# Substitutions at the interface between a minibinder and Spt5

Spt5 is a transcription elongation factor, here from the archaeon Saccharolobus solfataricus. The site considered is a broad one, comprising an exposed β-strand edge flanked by helices, a neighboring hydrophobic patch, and a charged turn farther along the chain.

Target sequence: MEKPNMRNYYAIKVVGGQEINVALMLEERIKTNNIKGIYAIIVPPNLKGYVVLEAEGLHIVKPLIAGIRNARGLAQGLLPRDEILKIVSRKTVGPTVKPGDVVEVISGPFRGTQAQVIRVEEAKGEVVLNILESAFPLQVTVPLDQIKVSKR

Starting minibinder, 82 residues: DSKYKLLLEGDLLGMPLKIYQSEDDPNKYTVILIDDDGNRYRMTAEADPESEDNIWRGTLYDPDDPDNPMHIILPIDPDELN

Predicted starting complex, target first:
Amino acid sequence: MEKPNMRNYYAIKVVGGQEINVALMLEERIKTNNIKGIYAIIVPPNLKGYVVLEAEGLHIVKPLIAGIRNARGLAQGLLPRDEILKIVSRKTVGPTVKPGDVVEVISGPFRGTQAQVIRVEEAKGEVVLNILESAFPLQVTVPLDQIKVSKR
Amino acid sequence: DSKYKLLLEGDLLGMPLKIYQSEDDPNKYTVILIDDDGNRYRMTAEADPESEDNIWRGTLYDPDDPDNPMHIILPIDPDELN
Repeated sequence: MEKPNMRNYYAIKVVGGQEINVALMLEERIKTNNIKGIYAIIVPPNLKGYVVLEAEGLHIVKPLIAGIRNARGLAQGLLPRDEILKIVSRKTVGPTVKPGDVVEVISGPFRGTQAQVIRVEEAKGEVVLNILESAFPLQVTVPLDQIKVSKR
Repeated sequence: DSKYKLLLEGDLLGMPLKIYQSEDDPNKYTVILIDDDGNRYRMTAEADPESEDNIWRGTLYDPDDPDNPMHIILPIDPDELN
């Protein structure tokens, strides 16, 4: 029984320096009125004067922000994908890999070797590799940004 | 030596979201976001200790720019789990 979700991103203009206070007031209003269809309240890094809402639609967002002190209204339109990506870290951790994939180590002490992925330690941003060019079993753990996918 | 457990799966900013909590330090978190192209964004995070059962509050840090954190509040609706 999966329900379809529509997720849109709205930028709320706020008084600079009040971003967190506005976010907390929005949270309180959502909680107090049991409002549905708001999926996240985000205070973005390096973007002063804005709070971002992830929501089903404008019909939920407009009443939610009405009368909130230090909220000055909505920015025009939905946030485009490129602006959404600026909200998160711009540095990727590395390629998506799964156990069994063959990869090349591209930096560090095993640079230039081929290896097979044993497992991914996702929370640490690391991968456990079986080095294929060793005469004996050699298992190493390296950061994901030290590998690239070799082939299919 | 560090062990992490998956605390929360969801979506944020149109990307699948996973939040892992360190078993060694319950105040440390790692947040993983995966975009449509399969790029992974890894951040460290601290949860607000006043987070409630149906609301998660957190501060997410970019390791390359730790002075400019992102603050998020996830109103978790129990009826929409899964």

All structures here are computed, and every effect on binding is a prediction drawn from them, not a measurement.

In the starting model, the binder's sixth strand pairs with the target's strand edge through backbone hydrogen bonds, binder His71 to target Val43 and binder Ile73 to target Ile41. A binder loop carrying Leu13 covers the hydrophobic patch, while binder Tyr4, Lys18, Tyr20 and Arg40 meet the turn at target Glu122 to Lys124. Each candidate is made from, and compared with, the best design so far, called the working design. Substitutions always refer to the binder.

## 1. I73K

Ile73, on the sixth strand, lies against target Ala23, Glu27 and Ile41. With lysine in its place, predicted affinity falls sharply, and the substitution is dropped. No reliable bound arrangement emerges. In this background, losing the branched hydrophobic side chain may leave the strand too weakly anchored.

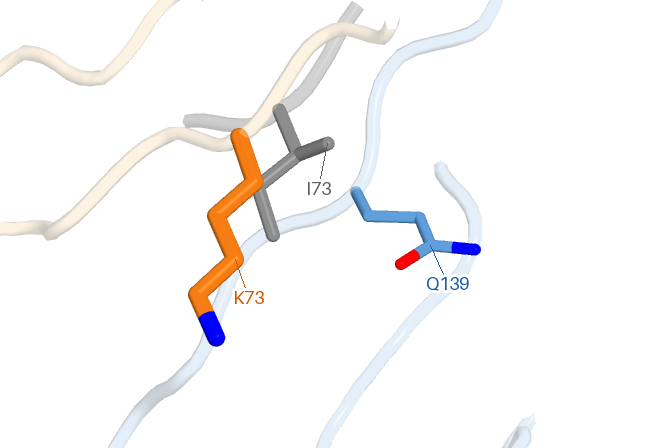
I73K near target Gln139, with the old binder overlaid on the new pose; the old side chain is gray, the new one orange and the target's residues blue. Dashes in these pictures mark polar contacts in a single prediction; the text follows the consensus of the predictions, so the two can differ.

## 2. I73F+D77N

This candidate puts an aromatic ring at the same position and neutralizes Asp77, a loop residue that forms a salt bridge with target Lys36. It is expected to be a weaker binder and is not kept. Its placement on the target is uncertain, and either the bulk of the ring or the lost charge pair could be responsible.

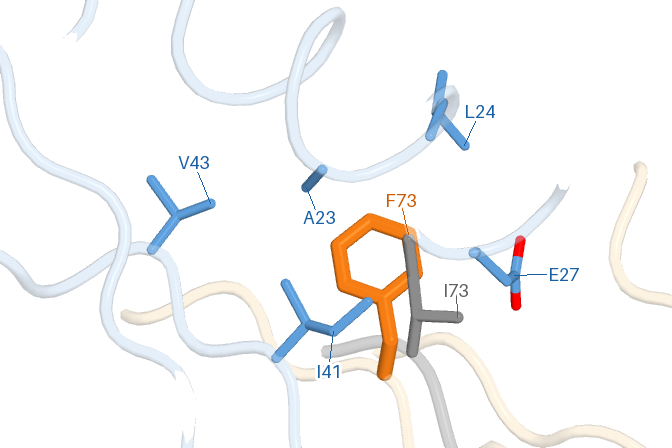
I73F with target Ala23, Leu24, Glu27, Ile41 and Val43.

## 3. I32Y

Ile32, on the third strand, only grazes target Glu122. Tyrosine leaves predicted affinity essentially unchanged, so isoleucine stays. The ring brushes target Glu122, Lys124 and Gly125 without settling against them. Elsewhere, binder Arg42 gains a salt bridge to target Asp145, while binder Tyr20 and Thr30 lose their hydrogen bonds to the turn; such gains and losses may cancel.

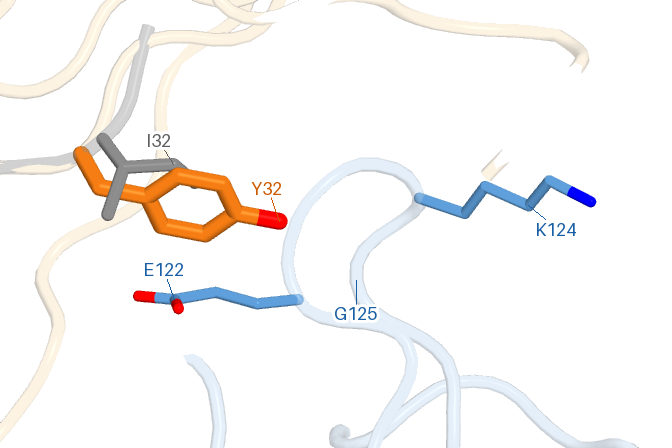
I32Y with target Glu122, Lys124 and Gly125.

## 4. R57K+I72E

Arg57, on the fifth strand, rests on target Glu27 and forms a salt bridge with it, whereas Ile72 has only marginal contact with target Ile41 and Ile42. The pair of substitutions is far inferior by the score and is discarded. The model cannot place this binder with confidence. A carboxylate beside two isoleucines is a plausible liability, though the shorter reach of lysine may also matter.

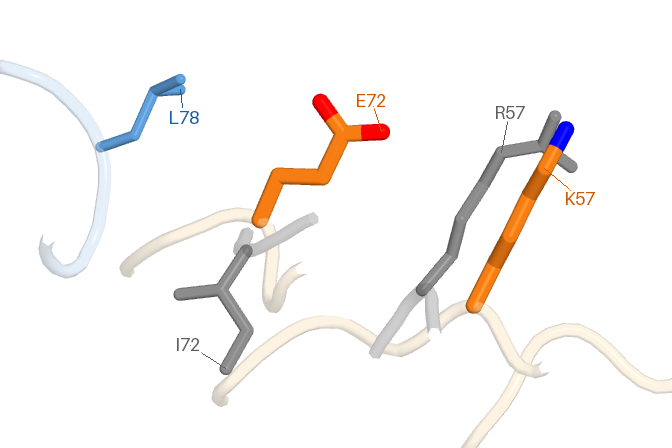
R57K+I72E near target Leu78, with the old binder overlaid on the new pose.

## 5. H71Y+I73F

Both strand-pairing residues are enlarged here: His71, which contacts target Ile20 and Val43, and Ile73, which contacts target Ala23, Glu27 and Ile41. Predicted affinity falls, leaving the working design as it is. The new contacts are uncertain. Because alternate residues of a strand point the same way, the two rings may crowd the space beside the target helix.

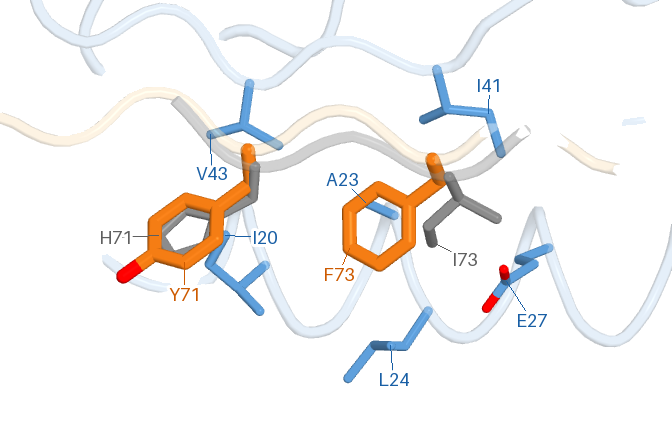
H71Y+I73F with target Ile20, Ala23, Leu24, Glu27, Ile41 and Val43.

## 6. M15F+I73Y

Aromatic residues replace Met15, which lies on target Leu85 from the second strand, and Ile73, which sits between the target's helix and strand edge. The result is inferior by the score and is set aside. No dependable pose is found. The loss resembles those with phenylalanine at position 73, suggesting that rings fit poorly there, but a cost from Phe15 cannot be excluded.

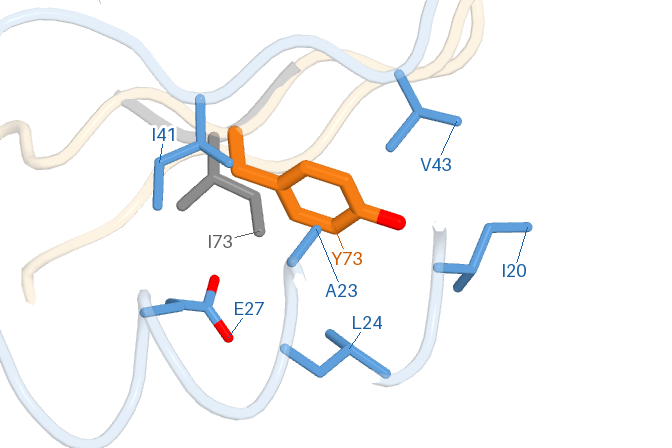
I73Y with target Ile20, Ala23, Leu24, Glu27, Ile41 and Val43.

## 7. E80I

Glu80, in the binder's C-terminal loop, makes a glancing contact with target Tyr39. Predicted affinity rises slightly with isoleucine, and this candidate becomes the working design. Ile80 has no persistent partner on the target. Binder Pro75 also loses its packing against target Ile30, and binder Asp77 its salt bridge to target Lys36, so the contacts do not explain the small gain.

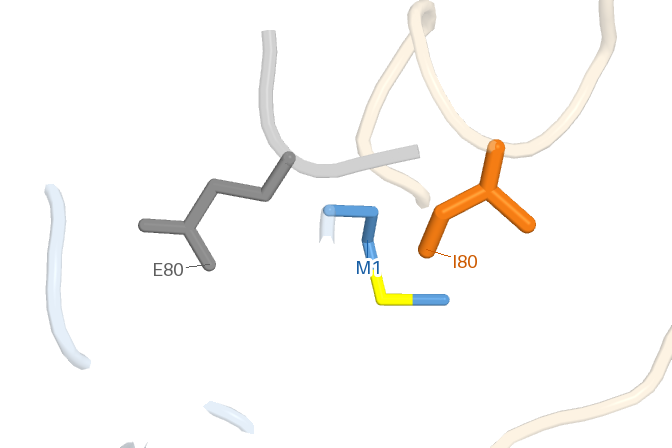
E80I near target Met1, with the old binder overlaid on the new pose.

## 8. L13E+G14D

Leu13 nestles among target Tyr9, Ile42, Ile84 and Val88, and its backbone hydrogen-bonds to target Glu54 and Arg81. The Gly14 backbone bonds to target Tyr9 and Arg81. With both residues acidic, the candidate is expected to be a much weaker binder and is rejected. It has no well-defined bound position. Burying a charge in the hydrophobic patch is probably costly, and aspartate may also disfavor a loop shape that glycine allows.

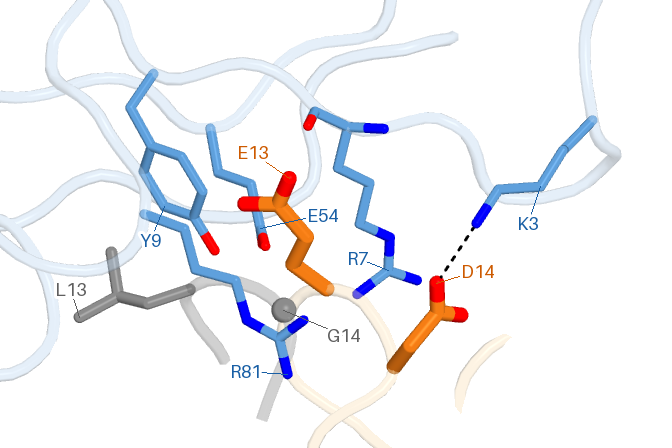
L13E+G14D with target Lys3, Arg7, Tyr9, Glu54 and Arg81, the old binder overlaid on the new pose.

## 9. M15L

Met15, in contact with target Leu85, is exchanged for a branched residue of similar size. The two designs are about level by the score, and methionine is retained. Leu15 keeps the Leu85 contact, with some rearrangement elsewhere, which suggests that either aliphatic side chain can cover this spot.

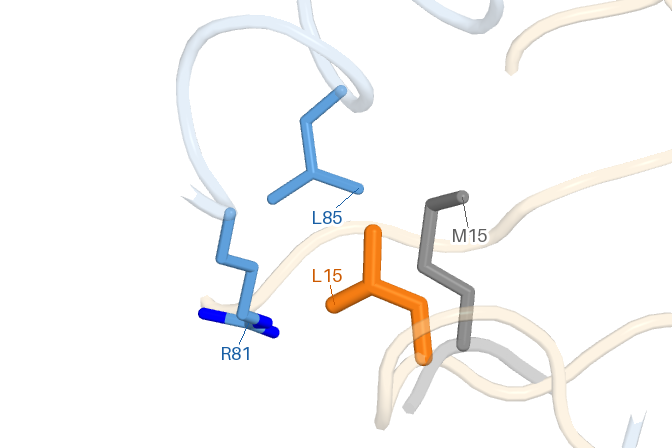
M15L with target Arg81 and Leu85.

## 10. N39Y+I73F

Asn39, on the fourth strand, now only skims target Gly94 and Thr96, while Ile73 still meets target Ala23, Glu27 and Ile41. Making both aromatic brings a large fall in predicted affinity, and neither change is kept. The pose is again unreliable. Phe73 is a recurring suspect, although it is never tested alone and Tyr39 may add a penalty of its own.

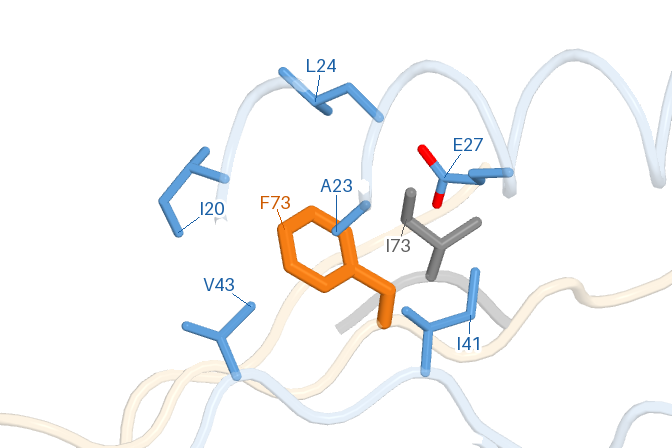
I73F among target Ile20, Ala23, Leu24, Glu27, Ile41 and Val43.

## 11. I73K+P75F

Lysine again replaces Ile73 beside target Ala23, Glu27 and Ile41. This time phenylalanine also replaces Pro75, which scarcely reaches target Ile38, Tyr39 and Ala40. The candidate is expected to be a stronger binder, and both substitutions join E80I in the working design.

Lys73 preserves the packing and backbone bond of isoleucine and adds a salt bridge to target Glu27. Phe75 lies against target Glu27, Ile30, Ile38, Tyr39 and Ile41 and forms a new backbone hydrogen bond with Tyr39, although binder Leu74 loses its contact with target Ala40. Proline lacks an amide hydrogen, so replacing it plausibly extends the strand pairing while the ring supplies a hydrophobic anchor.

The contrast with candidate 1 suggests that lysine is accommodated once the strand is secured farther along. Credit cannot be divided, however, because P75F is not tested alone and the background now includes E80I.

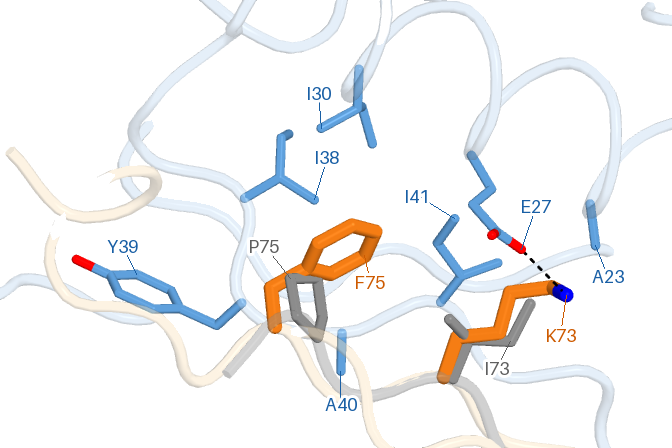
I73K+P75F with target Ala23, Glu27, Ile30 and Ile38 through Ile41.

## 12. M70L+H71S

At the other end of the sixth strand, Met70 contacts target Ile42 and Pro45, and His71 covers target Ile20 and Val43. Predicted affinity falls steeply with leucine and serine, so the pair is abandoned. No trustworthy pose results. Serine can still make backbone bonds but is probably too small to replace the packing of histidine, and leucine may fit less readily than flexible methionine.

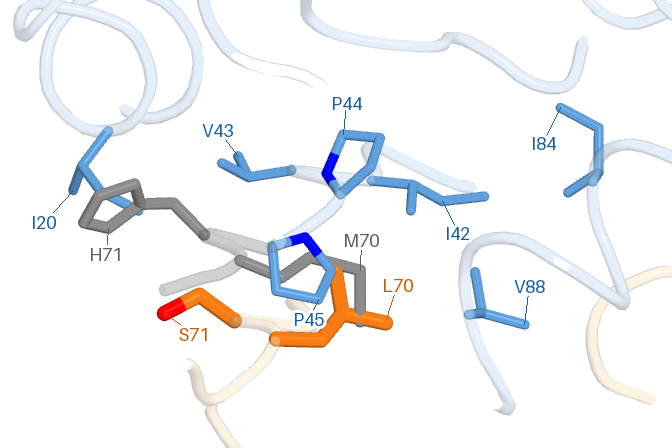
M70L+H71S with target Ile20, Ile42 through Pro45, Ile84 and Val88.

## 13. R42L

In the working design, Arg42 on the fourth strand leans on target Gly125. The leucine variant is inferior by the score and is not adopted. Leu42 touches target Val93 and makes a backbone hydrogen bond to target Ser89, but binder Asp1 and Asp11 now lie near target Glu121 and Glu54, respectively. Repulsion between these like charges may outweigh the new contacts.

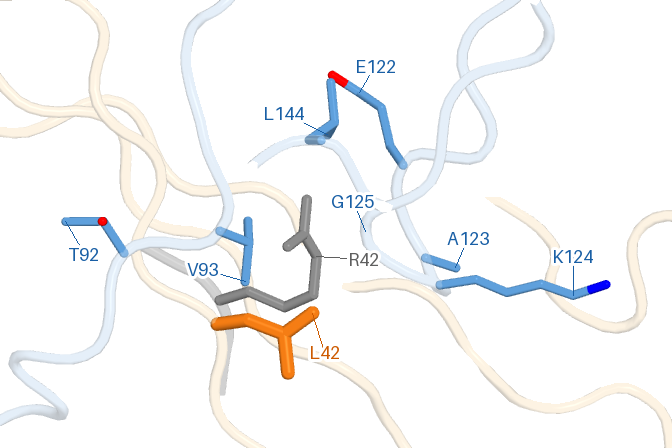
R42L with target Thr92, Val93, Glu122 through Gly125 and Leu144.

## 14. P16I+H71E

Pro16, on the second strand, has no lasting contact with the target, whereas His71 pairs with target Val43 and rests against Ile20. A far weaker binder is expected from this combination, and the working design stands. The complex is not confidently modeled. Glutamate probably suits the nonpolar surroundings of position 71 poorly, though removing the proline could also disturb the nearby Leu13 loop.

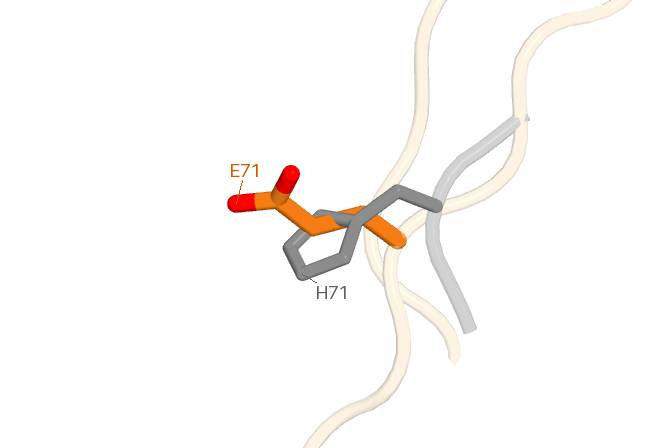
H71E with the old binder overlaid on the new pose and no target residue close enough to draw.

## 15. P69I

Pro69 sits in the loop leading into the sixth strand, in faint contact with target Val43 and Pro45. Isoleucine is much inferior by the score, and proline stays. No convincing pose is obtained, and such light contacts do not account for the loss. The proline may instead hold the backbone in a shape that presents the strand for pairing.

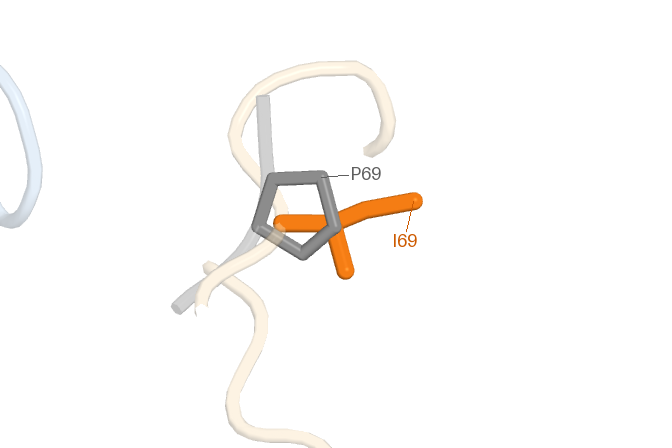
P69I, with no target residue close enough to draw.

## 16. D65R+I72F

Loop residue Asp65 lies at the fringe of target Asn46 and Arg90, and Ile72 now sits against target Ile42. With arginine and phenylalanine at these positions, predicted affinity falls greatly, and neither is carried forward. The bound arrangement is unresolved. Arg65 could be repelled by target Arg90, or the ring could wedge the paired strands apart.

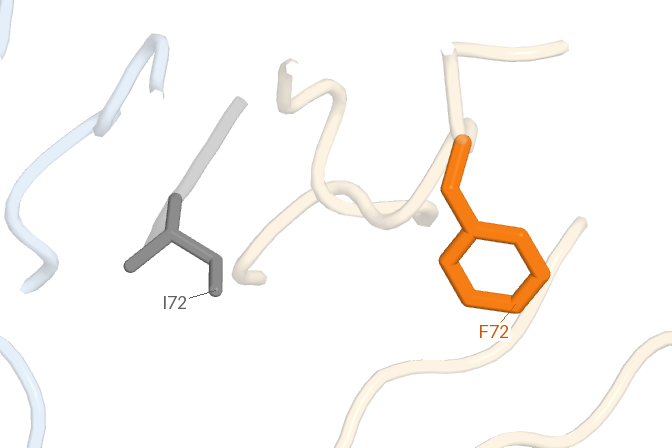
I72F with the old binder overlaid on the new pose and no target residue within drawing range.

## 17. L12F

Leu12, on the first strand, only just reaches target Ala40, Ile42 and Glu54. Phenylalanine is superior by the score and enters the working design. Phe12 packs against target Ala40 and Ile42, so the larger side chain appears to fill a nonpolar gap that leucine leaves partly open.

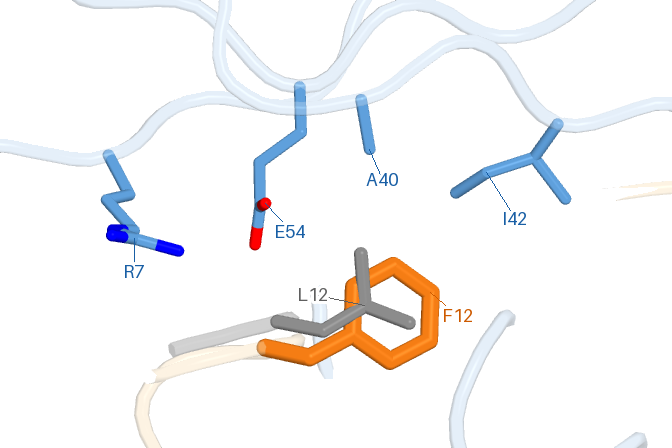
L12F with target Arg7, Ala40, Ile42 and Glu54.

## The resulting design

The best design overall carries L12F+I73K+P75F+E80I. It is expected to be a much stronger binder than the starting design, although its interface is modeled with only moderate confidence.

Final sequence: DSKYKLLLEGDFLGMPLKIYQSEDDPNKYTVILIDDDGNRYRMTAEADPESEDNIWRGTLYDPDDPDNPMHIKLFIDPDILN

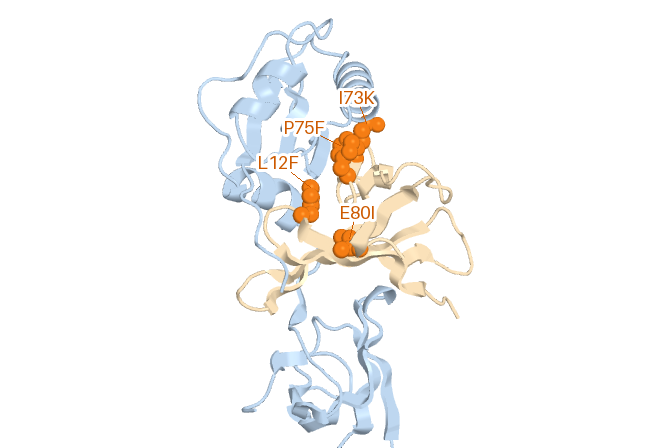
The whole final complex, with the target pale blue, the binder pale orange and side chains that differ from the start as orange spheres.

## What Spt5 wants from a binder

The predictions favor a binder strand paired along target Tyr39, Ile41 and Val43, with side chains that also cover the adjacent helix. The preferred arrangement has histidine at binder position 71, phenylalanine at 75 and, in the company of that phenylalanine, lysine at 73 reaching target Glu27. Binder Pro69 is best retained, as are Met70 and Ile72, although the evidence for these two and for His71 comes only from paired substitutions.

On the hydrophobic surface around target Ile42, Leu85 and Val88, the models favor phenylalanine at binder position 12, leucine and glycine at 13 and 14, and methionine or leucine at 15. At the charged turn, binder Lys18 and Arg40 form modeled salt bridges with target Glu122, though neither is varied, and arginine is preferred to leucine at binder position 42.

The predictions disfavor lysine at binder position 73 as a lone change to the starting design. They also disfavor candidates with aromatic rings at 72 or 73, or acidic residues at 13, 14, 71 or 72, though each of these appears only alongside another substitution. Added bulk is favored where it meets loosely covered nonpolar surface, and added charge where it has both an opposite charge within reach and firm packing nearby.